A binder for this site has to cover hydrophobic side chains that lie among charged ones, while also accommodating the backbone of an exposed strand. The target is a type II toxin-antitoxin mRNA interferase toxin of the RelE/StbE family, from Pseudomonadota.

Target sequence: MKTYELKFRETALKEWRQLDSTVRKQFLKKLEERVVTPHVASARLSGMADCYKIKLVASGYRLVYQVVDGELVVLVIAIGKREADEAYRKARTRLG

The binder is a 63-residue minibinder that meets the target with an N-terminal loop and two helices.

Starting sequence: DRVAETTSEDQQQMIYEFQEFVADRERRGLLSRPARELAAAFLGNLRRGHAEYLRRRRARGLQ

This is the structural model for those sequences.
């Protein structure tokens, strides 16, 4: 089974470390599926090439990743809370 | 902002956390063969990151 390699931007890794273990486990469950099928049309973000979101409804966290097809990588760009579209704003700045 | 160099601790924690999730599903009899294959693929993905870390450490002469 082909999978994309999971990698993090430095700023995103810092955000990942700050999450509670419960939140990280929830993201890992979602990422399990996304590394096999990373292009999810319903999760695609406009204005950022090949970027997608993962939402954790109960915790209110969101994660933005970029798919780098040429390298077979799912690259985590930003993690943040739903309020004020924190993860989107961070991702736009980091991809700038 | 560059791609992070994940430490062995980051990778071990992710592996541990995901393994807890898989073990709970397996204990409950909730893992179909496709679900087991997916979980195994993702664990392999996480473990390759740890193996890569060890390879870089050796290349730097930190063995």

All structures here are predicted, and each outcome comes from comparing modelled interfaces, not from measurement.

## Variant 1: Asp1 to Glu

Asp1, in the binder's N-terminal loop, forms a salt bridge with target Arg9 and hydrogen bonds with target Arg9, Glu10 and Thr11. The calculation is indifferent to its mutation to Glu, and the starting design remains the running best. Glu keeps the salt bridge and a hydrogen bond to Thr11, which may be enough to make the lost backbone bonds dispensable.

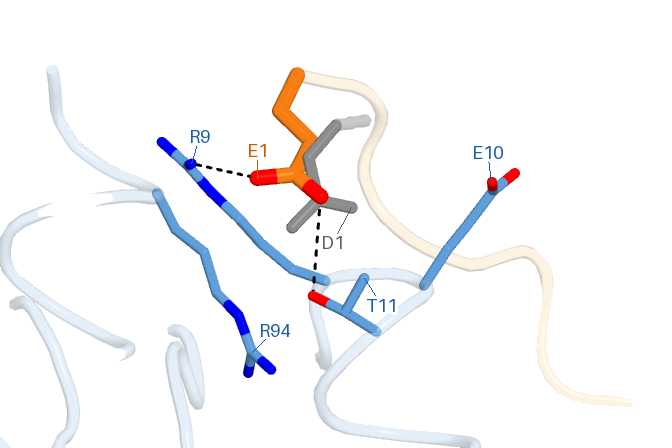
Asp1 to Glu near target Arg9, Glu10 and Thr11, with the old side chain gray, the new one orange and target residues blue. Here and below, any dashes link polar atoms that lie close in one sampled model; the text counts only contacts that most of the models share.

## Variant 2: Asn45 to Val

Asn45, in binder helix 2, hydrogen bonds to target Thr3 and the backbone of target Tyr4. Val is favored by the calculation and joins the running best. It gives up those bonds and lies against target Thr3, Glu5 and Leu6. Binder Phe42 also reaches Leu6, and binder Glu52 no longer sits near the like charge of target Glu5. Nonpolar packing probably gains more here than hydrogen bonds that must compete with water.

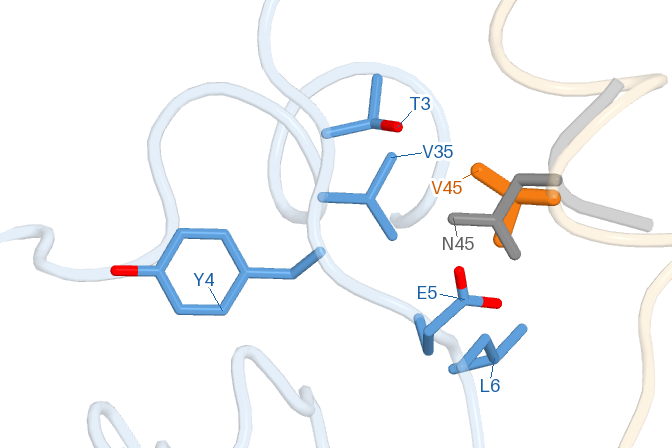
Asn45 to Val beside target Thr3, Tyr4, Glu5 and Leu6.

## Variant 3: Phe21 to Ile

In binder helix 1, Phe21 rests against target Lys29. The calculation favors Ile, which is carried forward with Val45. Ile touches target Lys25 as well as Lys29, although binder Met14 loses contact with target Leu28 and binder Ala39 loses a backbone hydrogen bond to target Glu32. A compact, branched side chain may fit the hydrocarbon stems of the lysines better than a ring does.

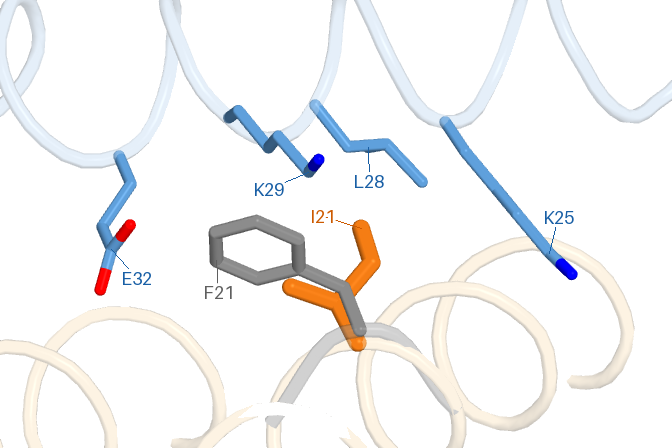
Phe21 to Ile with target Lys25, Leu28, Lys29 and Glu32.

## Variant 4: Arg2 to Glu

Binder Arg2, in the loop, pairs backbone to backbone with target Glu10. Reversing its charge makes no appreciable difference, so Arg stays. Glu brings a like charge near Glu10, but the backbone hydrogen bond survives, suggesting that this position works mainly through its main chain.

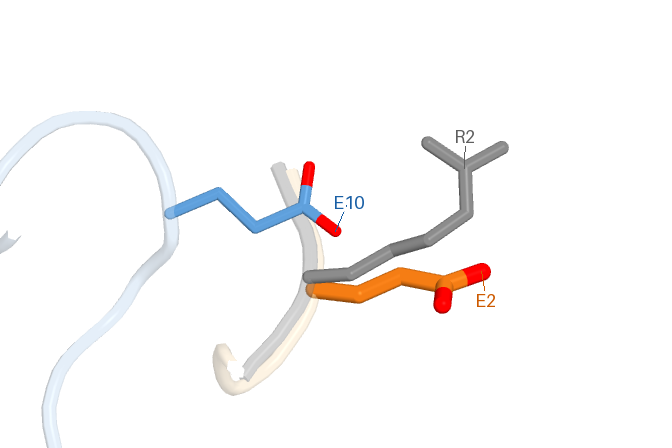
Arg2 to Glu next to target Glu10.

## Variant 5: Glu37 to Arg

Glu37, in binder helix 2, only grazes target Met1. The Arg variant comes out level with the running best and is set aside. Arg is just as peripheral, which probably explains the tolerance. Elsewhere, binder Arg2 gains a salt bridge to target Glu10 and binder Ala39 regains its bond to target Glu32, without evident benefit.

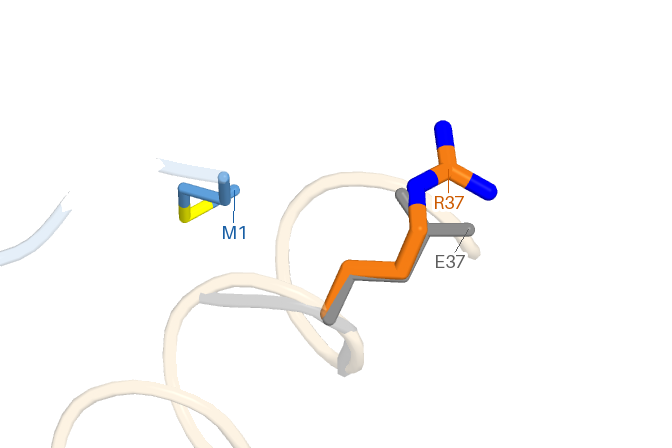
Glu37 to Arg near target Met1.

## Variant 6: Asp10 to Ile

Asp10, in binder helix 1, touches target Leu13 and forms a salt bridge with target Arg17. Ile is neither favored nor disfavored, and Asp is retained. The new side chain lies against both target residues, so nonpolar contact may compensate for the lost charge pair.

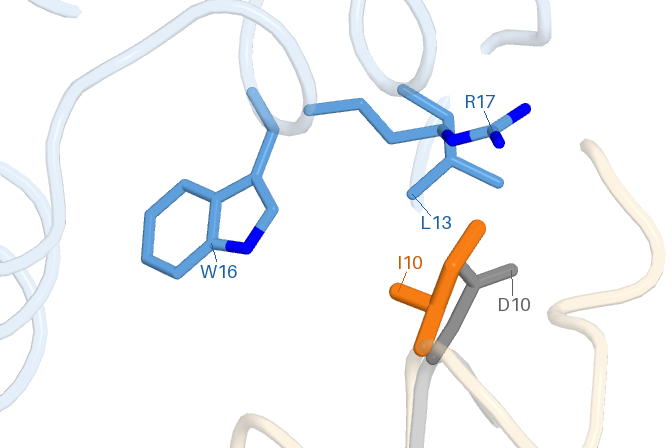
Asp10 to Ile with target Leu13, Trp16 and Arg17.

## Variant 7: Asp1 to Thr

In the running best, binder Asp1 still has its salt bridge to target Arg9 and hydrogen bonds to target Thr11. With Thr the result is much the same, and nothing is carried forward. Only contact with Arg9 remains. Since both Glu and Thr are tolerated, even the salt bridge seems to add little, perhaps because chain ends are mobile and well solvated.

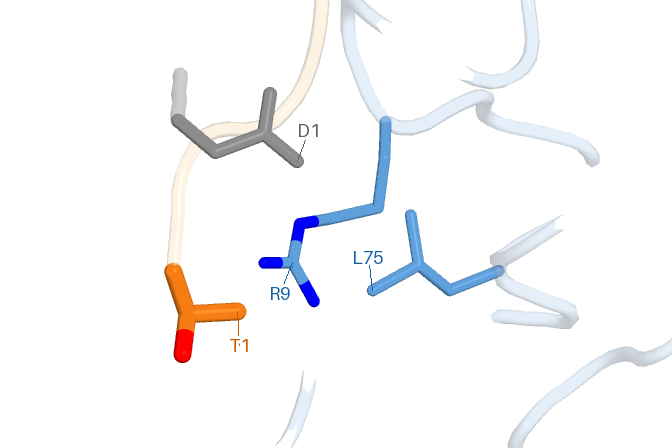
Asp1 to Thr near target Arg9 and Leu75, with the old binder laid onto the new pose.

## Variant 8: Gln13 to Glu

Gln13, in binder helix 1, makes only glancing contact with target Arg24. The calculation shows no preference for Glu, leaving the running best unchanged. A salt bridge to Arg24 does form, but the cost of partly desolvating the charges may cancel their attraction.

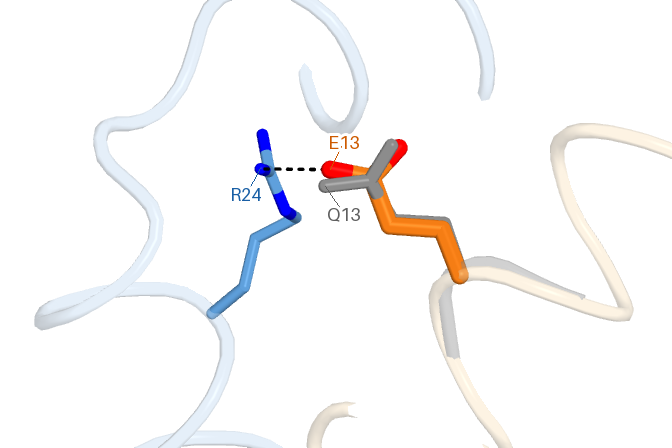
Gln13 to Glu beside target Arg24.

## Variant 9: Leu38 to His

Leu38, in binder helix 2, leans on target Glu32. His fares about equally and is not adopted. It touches target Met1 and Val36 instead, apparently trading one contact for others of similar worth.

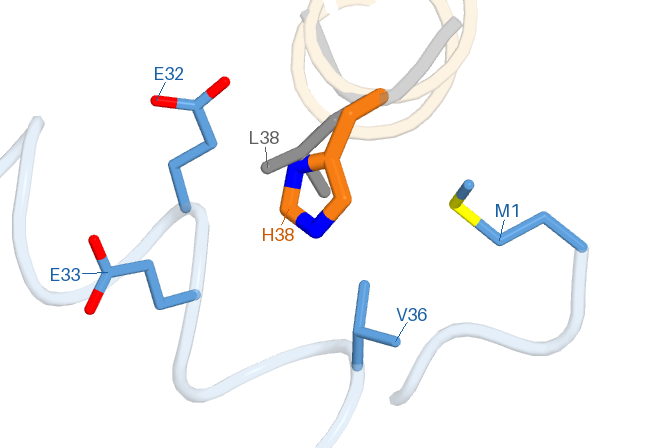
Leu38 to His among target Met1, Glu32, Glu33 and Val36.

## Variant 10: Met14 to Gln

From binder helix 1, Met14 reaches the target's aromatic Phe8 and Trp16. The mutation to Gln is neutral in the calculation, and Met stays. Gln scarcely engages this hydrophobic patch, and binder Thr6 loses contact with target Leu13. The contacts do not explain why these losses go unpenalized.

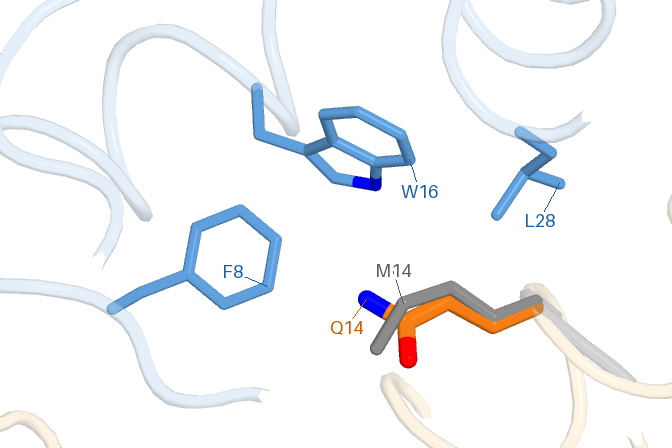
Met14 to Gln facing target Phe8, Trp16 and Leu28.

## Variant 11: Val3 to Tyr

Val3, in the binder loop, sits against target Lys7 and Leu75. Tyr brings no net change, so the running best stands. It keeps those contacts, adds target Glu71 and Val73, and hydrogen bonds to Glu71, while binder Glu52 pairs with Lys7. Losses may offset these gains: binder Asp1 gives up its salt bridge and binder Arg2 its backbone bond.

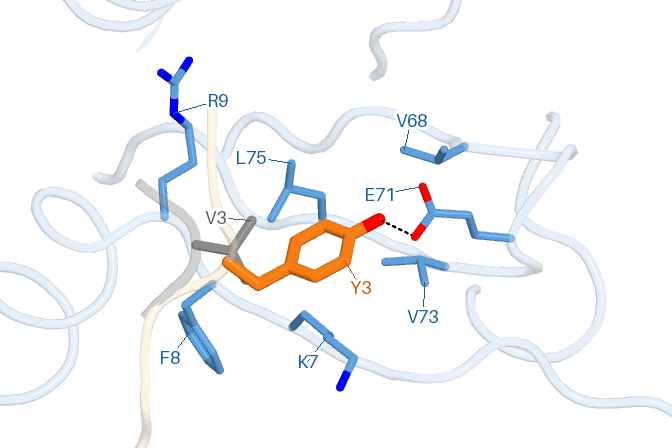
Val3 to Tyr with target Lys7, Glu71, Val73 and Leu75.

## Variant 12: Tyr53 to Glu

Tyr53, in binder helix 2, has no consistent partner on the target. The calculation rates Glu about the same, and Tyr is kept. Glu finds no partner either, as expected for a position outside the interface.

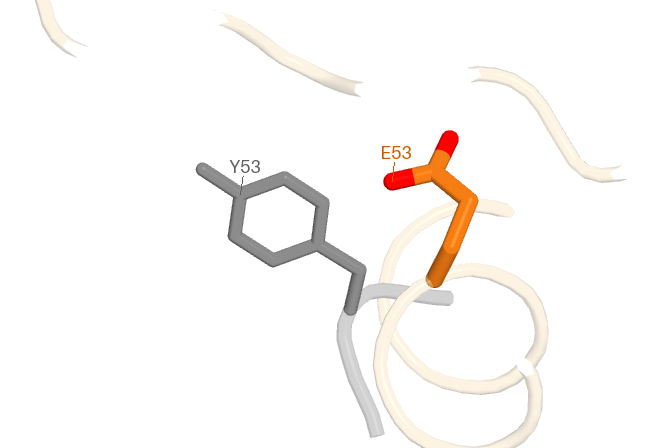
Tyr53 to Glu, with the old binder laid onto the new pose and no target residue close enough to draw.

## Variant 13: Phe18 to His

Phe18, in binder helix 1, covers target Leu28 and Glu32. The His variant roughly ties with the running best and does not replace it. His exchanges that packing for a hydrogen bond to Glu32, plausibly an even trade where nonpolar and charged surfaces meet.

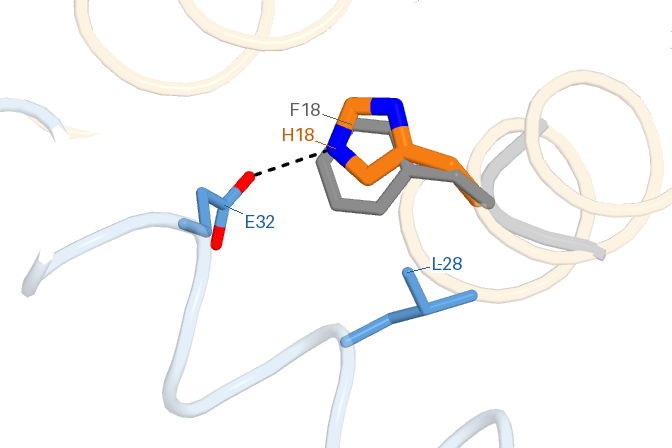
Phe18 to His beside target Leu28 and Glu32.

## Variant 14: Val3 to Glu

This mutation puts a charge on binder position 3, where Val touches target Lys7 and Leu75. It is neither favored nor disfavored by the calculation, and Val remains. Glu loses both contacts and lies near the like charge of target Glu10. Binder Asp1 loses its salt bridge, while binder Arg56 is no longer close to the positive Lys7. Together with the Tyr variant, this suggests that the loop's tip can rearrange at little cost.

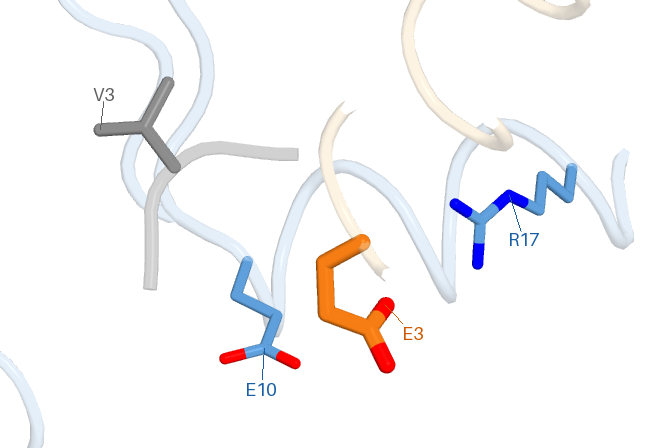
Val3 to Glu near target Glu10 and Arg17, with the old binder laid onto the new pose.

## Variant 15: Tyr53 to His

Binder Tyr53, which makes no lasting target contact, is changed to a smaller ring. The calculation hardly distinguishes the two, and Tyr stays. Like Glu, His remains clear of the target, the likely reason that neither matters.

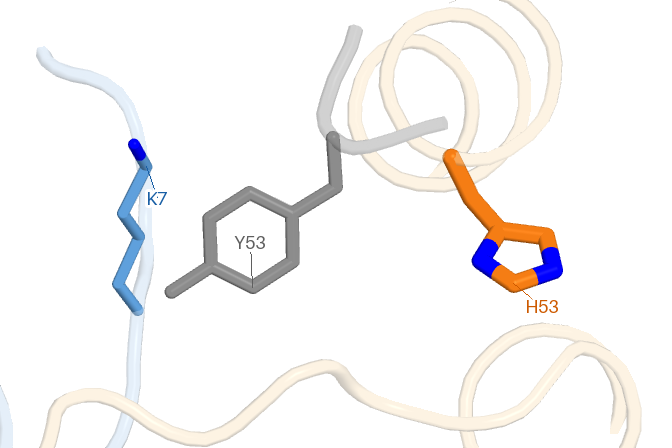
Tyr53 to His with target Lys7.

## Variant 16: Gln11 to Trp

Gln11, in binder helix 1, has no stable contact with the target. Trp is favored by the calculation and enters the running best. Its large ring reaches target Leu6, while binder Met14 regains target Leu28 and binder Ala41 touches target Met1. In exchange, binder Phe42 leaves Leu6 and binder Val3 leaves target Leu75. Trp probably helps by covering hydrophobic surface that Gln leaves open.

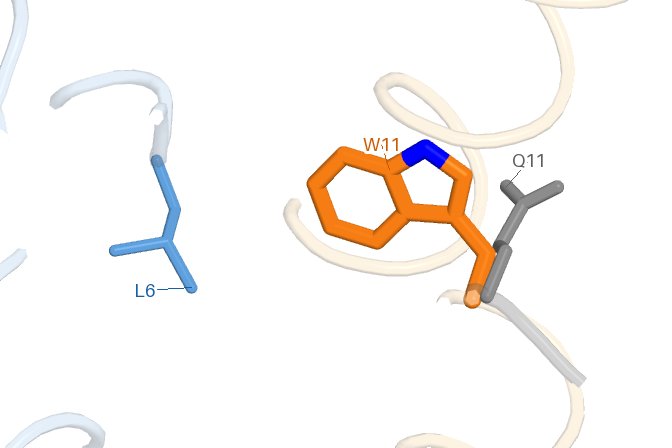
Gln11 to Trp beside target Leu6.

## What this target wants

The overall best design combines Asn45 to Val, Phe21 to Ile and Gln11 to Trp. The calculation favors it over the start by a large margin, and its interface is predicted with confidence.

Final sequence: DRVAETTSEDWQQMIYEFQEIVADRERRGLLSRPARELAAAFLGVLRRGHAEYLRRRRARGLQ

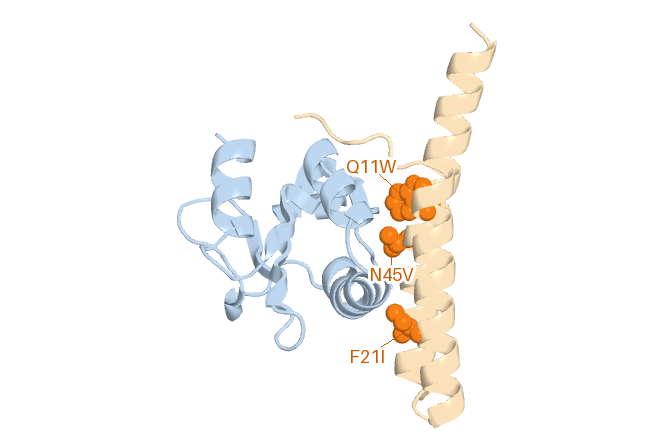
The final complex, with the target pale blue, the binder pale orange and the side chains that differ from the start as orange spheres.

The predictions favor nonpolar side chains shaped to their surroundings: a small branched one at binder position 45 against target Thr3 and Glu5, a branched aliphatic one at 21 against target Lys25 and Lys29, and a large aromatic one at 11 over target Leu6.

Binder Met14, Phe18 and Phe42 complete the modelled hydrophobic center, although Gln at 14 and His at 18 are each tolerated. Binder Ala4 pairs with the backbone of target Phe8. Around them, binder Asp10, Glu17 and Glu20 form salt bridges with target Arg17, Arg24 and Lys25, and binder Arg25 and Arg48 with target Glu32 and Glu5. Of these charged positions only 10 is varied, and it also accepts Ile; the importance of the others, and of binder Ala4 and Phe42, is inferred from structure alone.

No variant is clearly disfavored, so what to avoid is mainly unproductive change. The predictions give no reward for an extra salt bridge from binder position 13, for polar replacements at 14, 18 or 38, or for the mutations tried at the loop's tip and at the outlying positions 37 and 53.